The binder covers a surface of an RNA-binding S4 domain-containing protein from Pseudomonadota that takes in the end of a helix and the loops that follow it, the face of two strands, and the proline-rich C-terminal tail. The binder is a 121-residue nanobody, numbered sequentially along its chain and not by an antibody scheme. All structures and binding effects described here are computed, and none is measured.

Target sequence: MRIDKWLFFARFIKARSQAAALVEAGEVQLNGRVVSKTAQAVKIGDVLVFPTGKRWRQVEVLDLGSRRGPAPEARTLYRELEPPPRPEDDFL

Starting nanobody: EVQLVESGGGVVQPGGSLRLSCAASGFKFSEYSMSWVRQAPGKGPEWVSAISFGGLFTYYADSVKGRFTISRDNSKNTLYLQMNSLRPEDTALYYCAKDPGFSRGGRYDISSQGTLVTVSS

Predicted starting complex, target first:
Amino acid sequence: MRIDKWLFFARFIKARSQAAALVEAGEVQLNGRVVSKTAQAVKIGDVLVFPTGKRWRQVEVLDLGSRRGPAPEARTLYRELEPPPRPEDDFL
Amino acid sequence: EVQLVESGGGVVQPGGSLRLSCAASGFKFSEYSMSWVRQAPGKGPEWVSAISFGGLFTYYADSVKGRFTISRDNSKNTLYLQMNSLRPEDTALYYCAKDPGFSRGGRYDISSQGTLVTVSS
């Protein structure tokens, strides 16, 4: 499945064109590498990292889905990985 | 080898402005979120700001919101901090760093010299 479509189905982005714009801007990592192709394939087990308006998201793909469903259905498509720590918590 | 070189610090009056730069080399700059961290005399490090891989999303400590603007130019491997309405409490040594809390899950690696900002009348 296309990465822009999956971001839309999982309800991280309101519109598919906005999901495509996020990918084209170099804002999304797939398995630790920044991707720029909106048609980049996403598979079950992939890890995505991307910003949202207020925080970073790190998610594992659990399912590709078949539609942009309601929020409870969309949450079944991924598992939230532990959010990145705040910078002040990581100083040695 | 990873290098981050800060510049643009100096002495400025309260209410003044400075623009800091950070030249990056030795890594794929566009694949990392970046942060500014500052350290005032006699205090521990304080996170100031962070910016996303592509530069579209920016984050600020409450103490600097509305006064500071982080930006990046991935084509020049350079990170910036525009500091406006400076206050004496902004006096610190400013460092840029790869942001450890994004995708890489690590600690700040502050190995640079930083650039000194002094705000004093």

In the starting model, binder residues 52 to 57 lie around target Glu27, binder Ser33 and Phe102 meet target Trp56, and several framework residues rest against the tail. Each design is made from, and compared with, the best one so far, called the parent.

G54H makes predicted binding much weaker. In the parent, the backbone of binder Gly54 hydrogen-bonds to target Glu27, whereas the variant cannot be placed reliably on the target. Glycine permits tight turns and takes little room, so histidine may distort or crowd this loop.

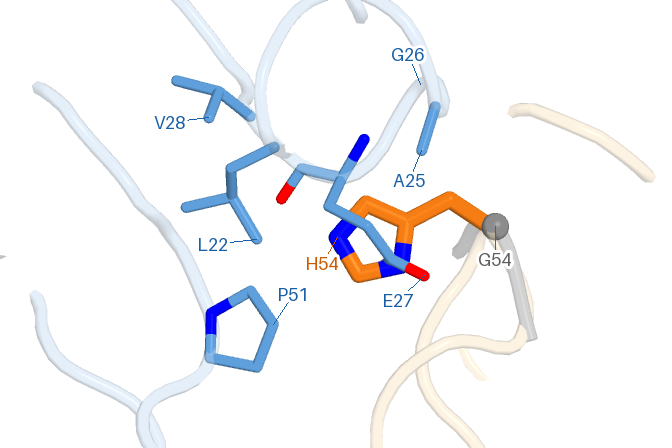
G54H laid onto the parent's pose near target Ala25, Gly26 and Glu27, with the old side chain gray, the new one orange and target residues blue. Throughout, dashed lines are the polar contacts of just the one model drawn; the text counts only contacts that most of the models share.

With S33N+S52R+F57L, the modelled hold of the binder on the target loosens sharply. The parent's Ser33 and Ser52 touch target Trp56, Ser52 also hydrogen-bonds to target Glu27, and binder Phe57 covers target Leu22 and Pro51 through Gly53. No dependable pose emerges for the variant. Arginine may be too large for the serine's place, although its effect is not isolated.

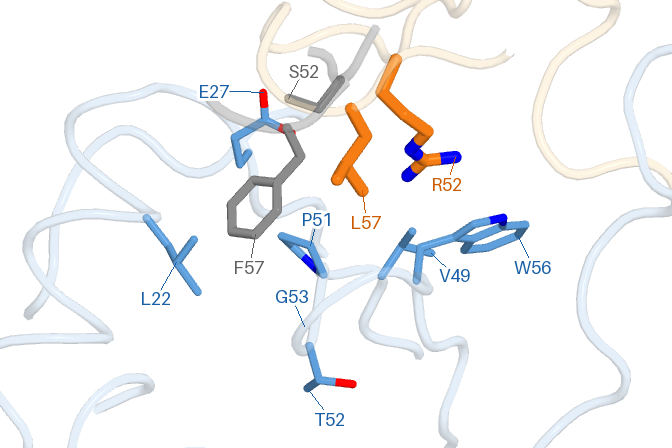
F57L and S52R, with target Leu22, Glu27, Pro51 and Trp56.

Consider G101I, which tends to leave predicted binding alone. Binder Gly101 only grazes target Pro84, Pro85 and Asp90, and isoleucine finds no lasting partner. Binder Tyr59 and Arg107 lose their packing on target Lys54 and Leu92, respectively, suggesting that those contacts contribute little.

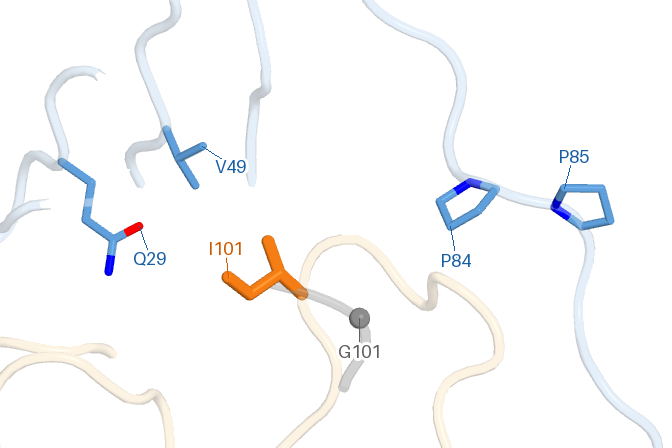
G101I, with target Val49, Pro84 and Pro85.

Predicted affinity for the S103N variant stays about the same. Binder Ser103 has no stable target contact, and asparagine merely brushes target Arg86, while binder Arg107 again leaves target Leu92. Exchanging small polar residues at the rim appears to matter little.

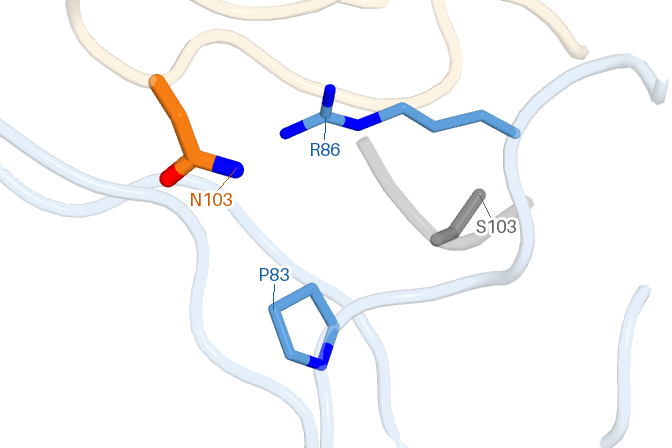
S103N near target Pro83 and Arg86, with the parent laid onto the new pose.

G101F seems to leave computed affinity intact. Unlike the glycine, the new ring packs against target Trp56 and Pro87, both suitable partners for an aromatic side chain. The contact of binder Arg107 with target Leu92 is lost, and the contacts do not explain why the added packing brings no gain.

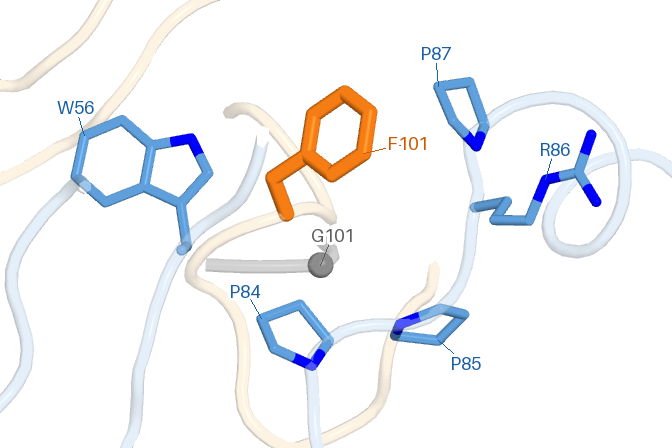
G101F, with target Trp56 and Pro84 through Pro87.

For S30R+F57D+F102Y, the predicted effect on binding is strongly unfavorable. In the parent, Ser30 skims target Val34, Phe57 lies on the target's Leu22 and Pro51 patch, and Phe102 meets target Val49, Trp56 and Pro84. The variant's placement is uncertain. A carboxylate or an added hydroxyl could be costly against these nonpolar surfaces, but no single mutation can be blamed.

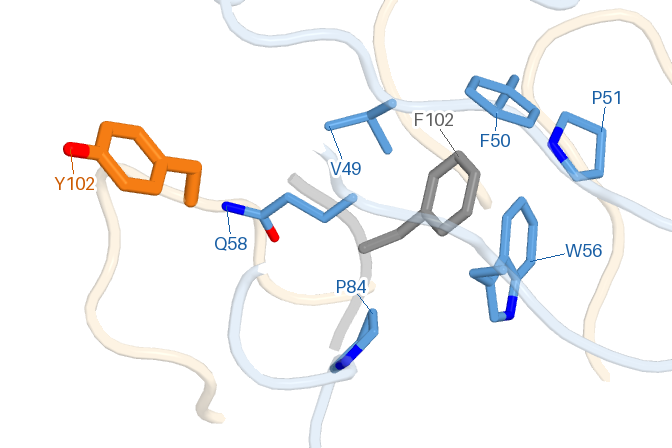
F102Y laid onto the parent's pose, with target Val49, Trp56, Gln58 and Pro84.

G101W makes modelled binding essentially no different. Tryptophan reaches target Trp56 and Arg86, which glycine does not, while binder Ile110 loses contact with target Phe91. Position 101 evidently has room for large side chains, but bulk alone brings no benefit in this parent.

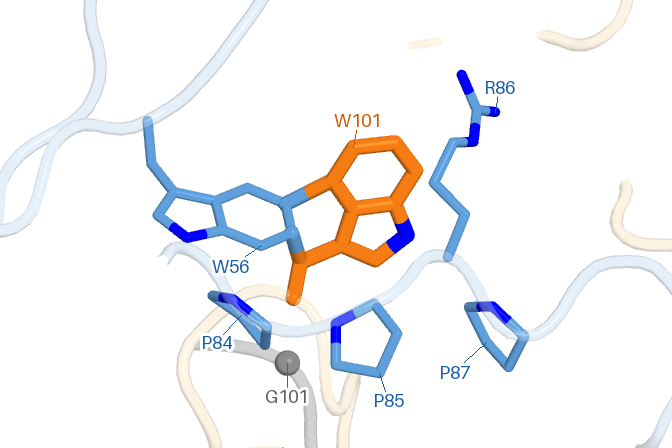
G101W, with target Trp56, Arg86 and Pro87.

With G55T+Y59L+D99K, the binder's predicted grip loosens greatly. The parent's Gly55 hydrogen-bonds through its backbone to target Glu27, its Tyr59 rests on target Lys54, and its Asp99 lightly touches target Pro87. The variant has no trustworthy pose. A branched residue in the turn, a lost ring and a reversed charge are all possible causes.

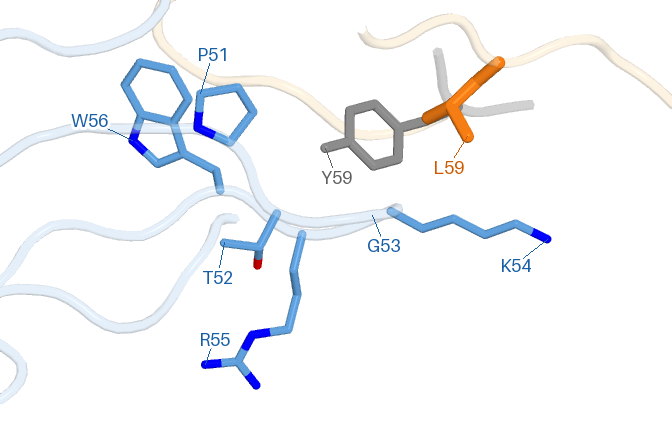
Y59L, with target Gly53, Lys54 and Trp56.

Consider F53Y, which is expected to worsen binding severely. Binder Phe53 sits against target Glu27, Gln29 and Val34, with a backbone hydrogen bond to the glutamate, and the variant yields no convincing complex. Because tyrosine adds only a hydroxyl, the ring tip probably lacks either the space or a polar partner for it.

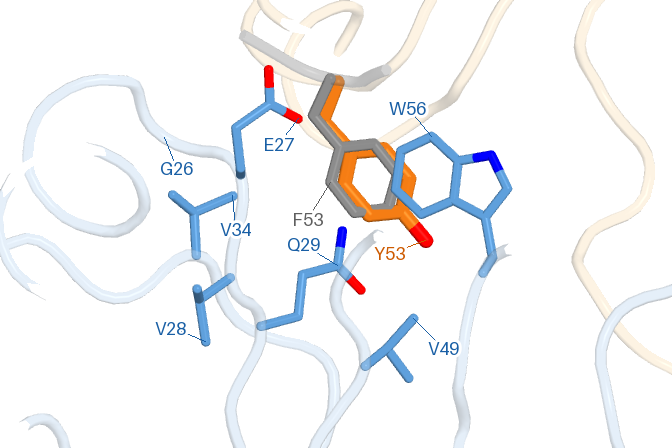
F53Y, with target Glu27, Gln29, Val34, Val49 and Trp56.

Predicted affinity for the E31L+G55R+L56N variant goes down. Binder Leu31 keeps the backbone hydrogen bond to target Gln29 but loses the glutamate's packing on target Val34. Binder Arg55 and Asn56 keep their backbone bonds to target Glu27, and the asparagine adds a side-chain bond to it while giving up target Ala25. Elsewhere, binder Phe57 trades target Gly53 for Glu27, and binder Asp99 gains a hydrogen bond to target Trp56. The new polar contacts may not repay the lost packing.

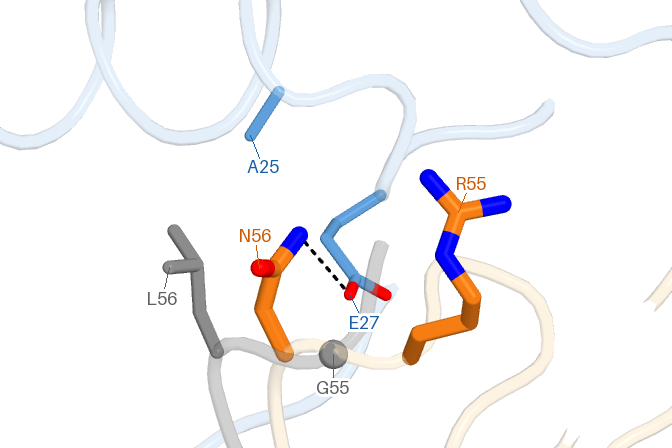
L56N and G55R, with target Ala25 and Glu27.

F57W+Y59T+F102V seems to diminish computed affinity. All the replaced residues are aromatic, with binder Phe57 on target Leu22 and Pro51, binder Tyr59 on target Lys54, and binder Phe102 on target Val49 and Trp56. The variant cannot be positioned with confidence, so crowding at 57 and reduced coverage at 59 and 102 remain conjectures.

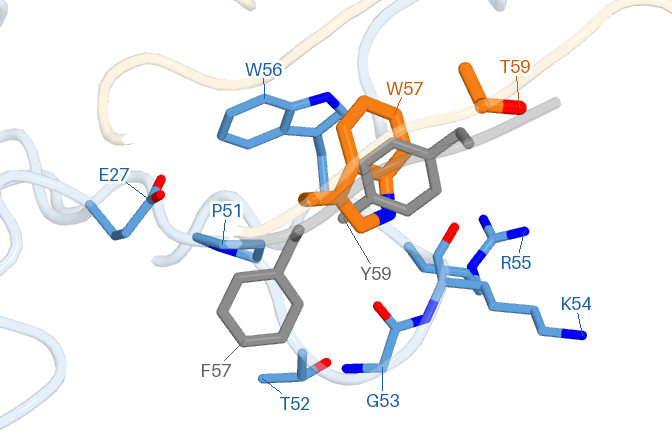
F57W and Y59T, with target Glu27, Pro51, Lys54 and Trp56.

The modelled effect of S30I+F53Q+F102W on binding is highly unfavorable. Binder Ser30 is peripheral, but Phe53 and Phe102 pack against target Val34 and Val49, respectively, among other residues. No reliable pose remains. Removing one ring and enlarging the other plausibly spoils the fit, and the starting design is still the parent.

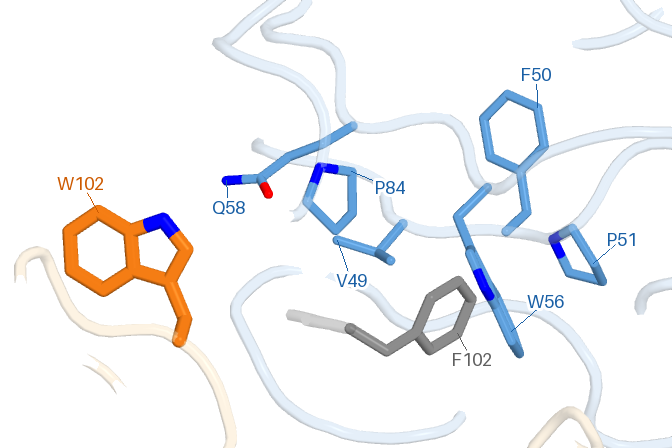
F102W laid onto the parent's pose, with target Val49, Trp56 and Gln58.

E31D makes predicted binding stronger. Binder Asp31 retains the backbone hydrogen bond to target Gln29 and, where glutamate packs against target Val34, hydrogen-bonds to that residue's backbone. The shorter side chain probably holds the same charge at a better distance for this bond. Binder Phe57 also gains contact with target Glu27, while binder Tyr108 loses target Pro87. This design becomes the parent.

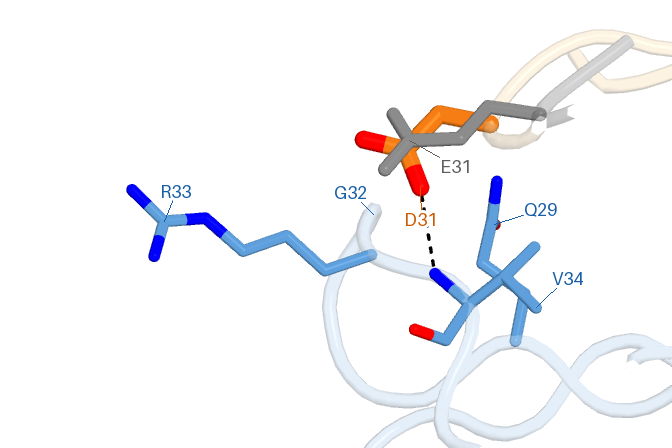
E31D, with target Gln29, Gly32, Arg33 and Val34.

With D31G+S52N+R107L, the computed hold on the target loosens drastically. Glycine removes the side chain that bonds to target Val34, asparagine enlarges a residue lodged by target Glu27 and Trp56, and leucine replaces an arginine lying on target Leu92. The variant's pose is unresolved. Since earlier designs shed the Leu92 contact harmlessly, the changes at 31 and 52 are the likelier causes.

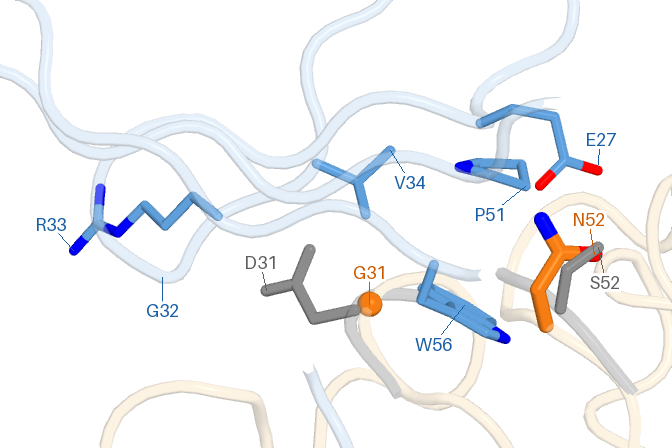
S52N and D31G laid onto the parent's pose, with target Glu27, Val34 and Trp56.

Consider R104H, which tends to leave modelled binding as it is. In the parent, Arg104 lies against target Glu82 and forms a salt bridge with it, whereas histidine makes no persistent contact. The bridge apparently adds little, as is common for charge pairs exposed to water.

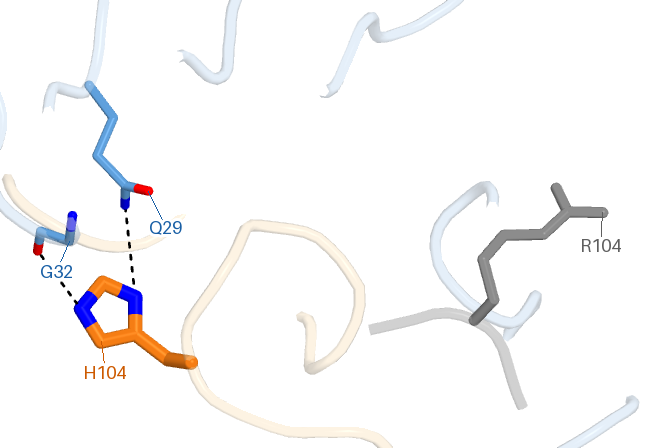
R104H with target Gln29 and Gly32, the parent laid onto the new pose.

Predicted affinity for the S33V+G101I+Y108F variant goes up. Binder Val33 keeps the serine's contact with target Trp56, binder Ile101 now packs against that ring too, and binder Phe108 stays on target Phe91. Binder Phe53 gains a backbone hydrogen bond to target Glu27, and binder Phe102 reaches target Gln58. More nonpolar surroundings for the target's aromatic rings may explain the gain. G101I alone is neutral in the starting design, so credit stays with the combination, which joins E31D in the new parent.

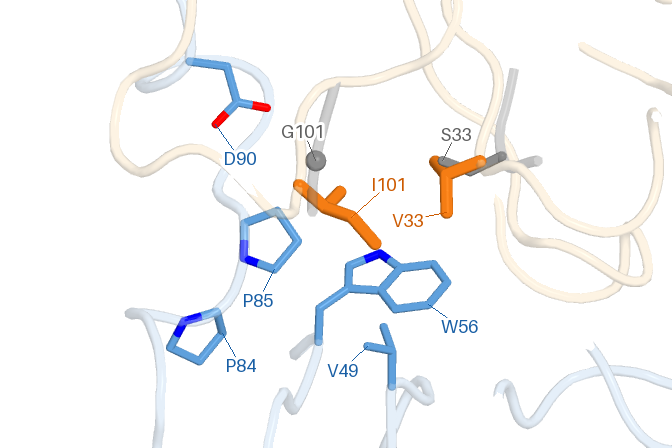
G101I and S33V, with target Val49, Trp56 and Pro84.

G105N seems to leave predicted affinity intact. Binder Gly105 makes only glancing contact with target Leu92, and asparagine settles on no target residue. The position appears to lie outside the working interface, and the mutation is not kept.

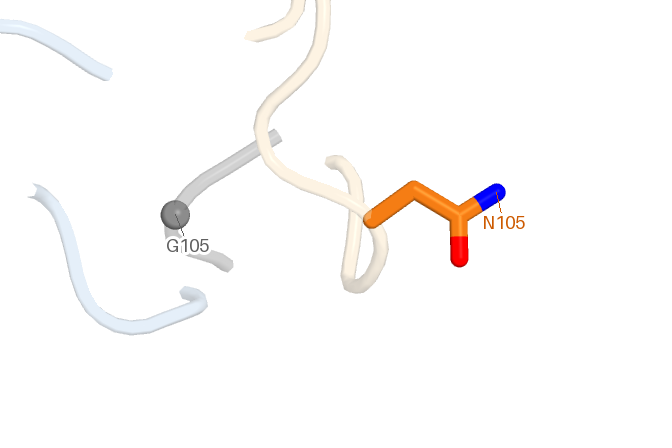
G105N, with the parent laid onto the new pose and no target residue close enough to draw.

For I101Q+G106P+R107I, the computed effect on binding is unfavorable. Binder Gln101 gives up the isoleucine's packing on target Trp56 and only grazes target Pro84, while binder positions 106 and 107 lose their faint contacts with the tail. The pose shifts, binder Tyr59 loses a hydrogen bond to target Trp56, and binder Phe102 leaves target Val49 and Gln58. Either the polar glutamine or the rigid proline could be unsettling the loop.

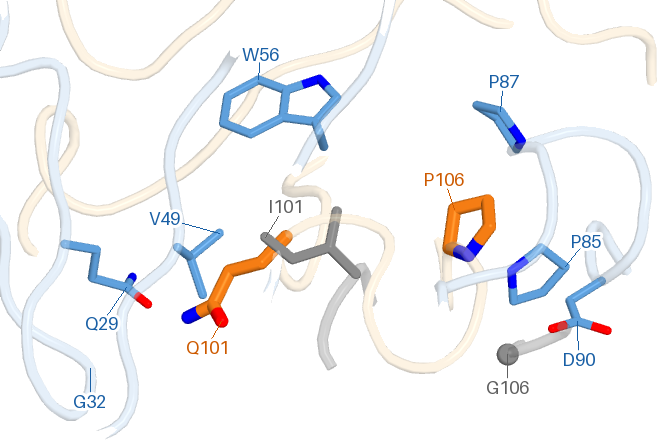
I101Q and G106P, with target Val49, Trp56, Pro87 and Asp90.

The best design overall is E31D+S33V+G101I+Y108F, which has a confidently modelled interface and is predicted to bind far better than the starting nanobody.

Final nanobody: EVQLVESGGGVVQPGGSLRLSCAASGFKFSDYVMSWVRQAPGKGPEWVSAISFGGLFTYYADSVKGRFTISRDNSKNTLYLQMNSLRPEDTALYYCAKDPIFSRGGRFDISSQGTLVTVSS

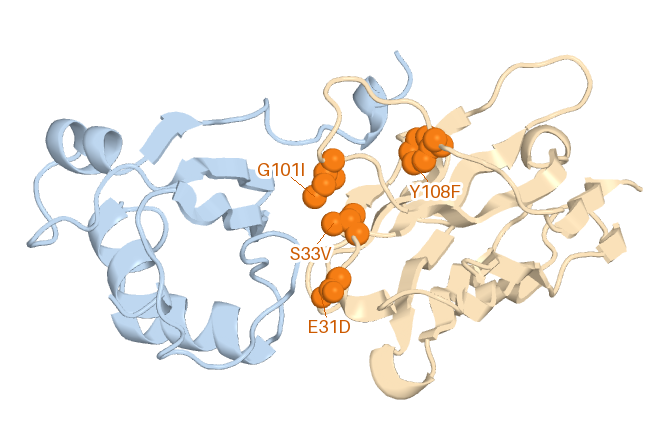
The whole final complex, with the target pale blue, the binder pale orange and the side chains that differ from the start as orange spheres.

The predictions favor a binder that surrounds target Glu27 with hydrogen bonds and target Trp56 with largely nonpolar side chains. The glutamate is held by the small hydroxyl side chain of binder Ser52 and the backbone of binder residues 53 to 56, where single mutations support phenylalanine over tyrosine at 53 and glycine over histidine at 54. The tryptophan is covered by binder Val33, Ser52, Phe53 and Ile101, with binder Tyr59 adding packing and a hydrogen bond. A short carboxylate at binder position 31 suits the backbone of target Val34. Phenylalanines at binder positions 57, 102 and 108 cover target Leu22 and Pro51, Val49 and Gln58, and Phe91, respectively, although the evidence for each comes from combined mutations.

The predictions disfavor added bulk in the binder's turn from 52 to 55, and combinations that resize the rings at 57 and 102 or make them polar. They show no gain from bulk alone at 101, or from the substitutions tried at the peripheral positions 103 to 105.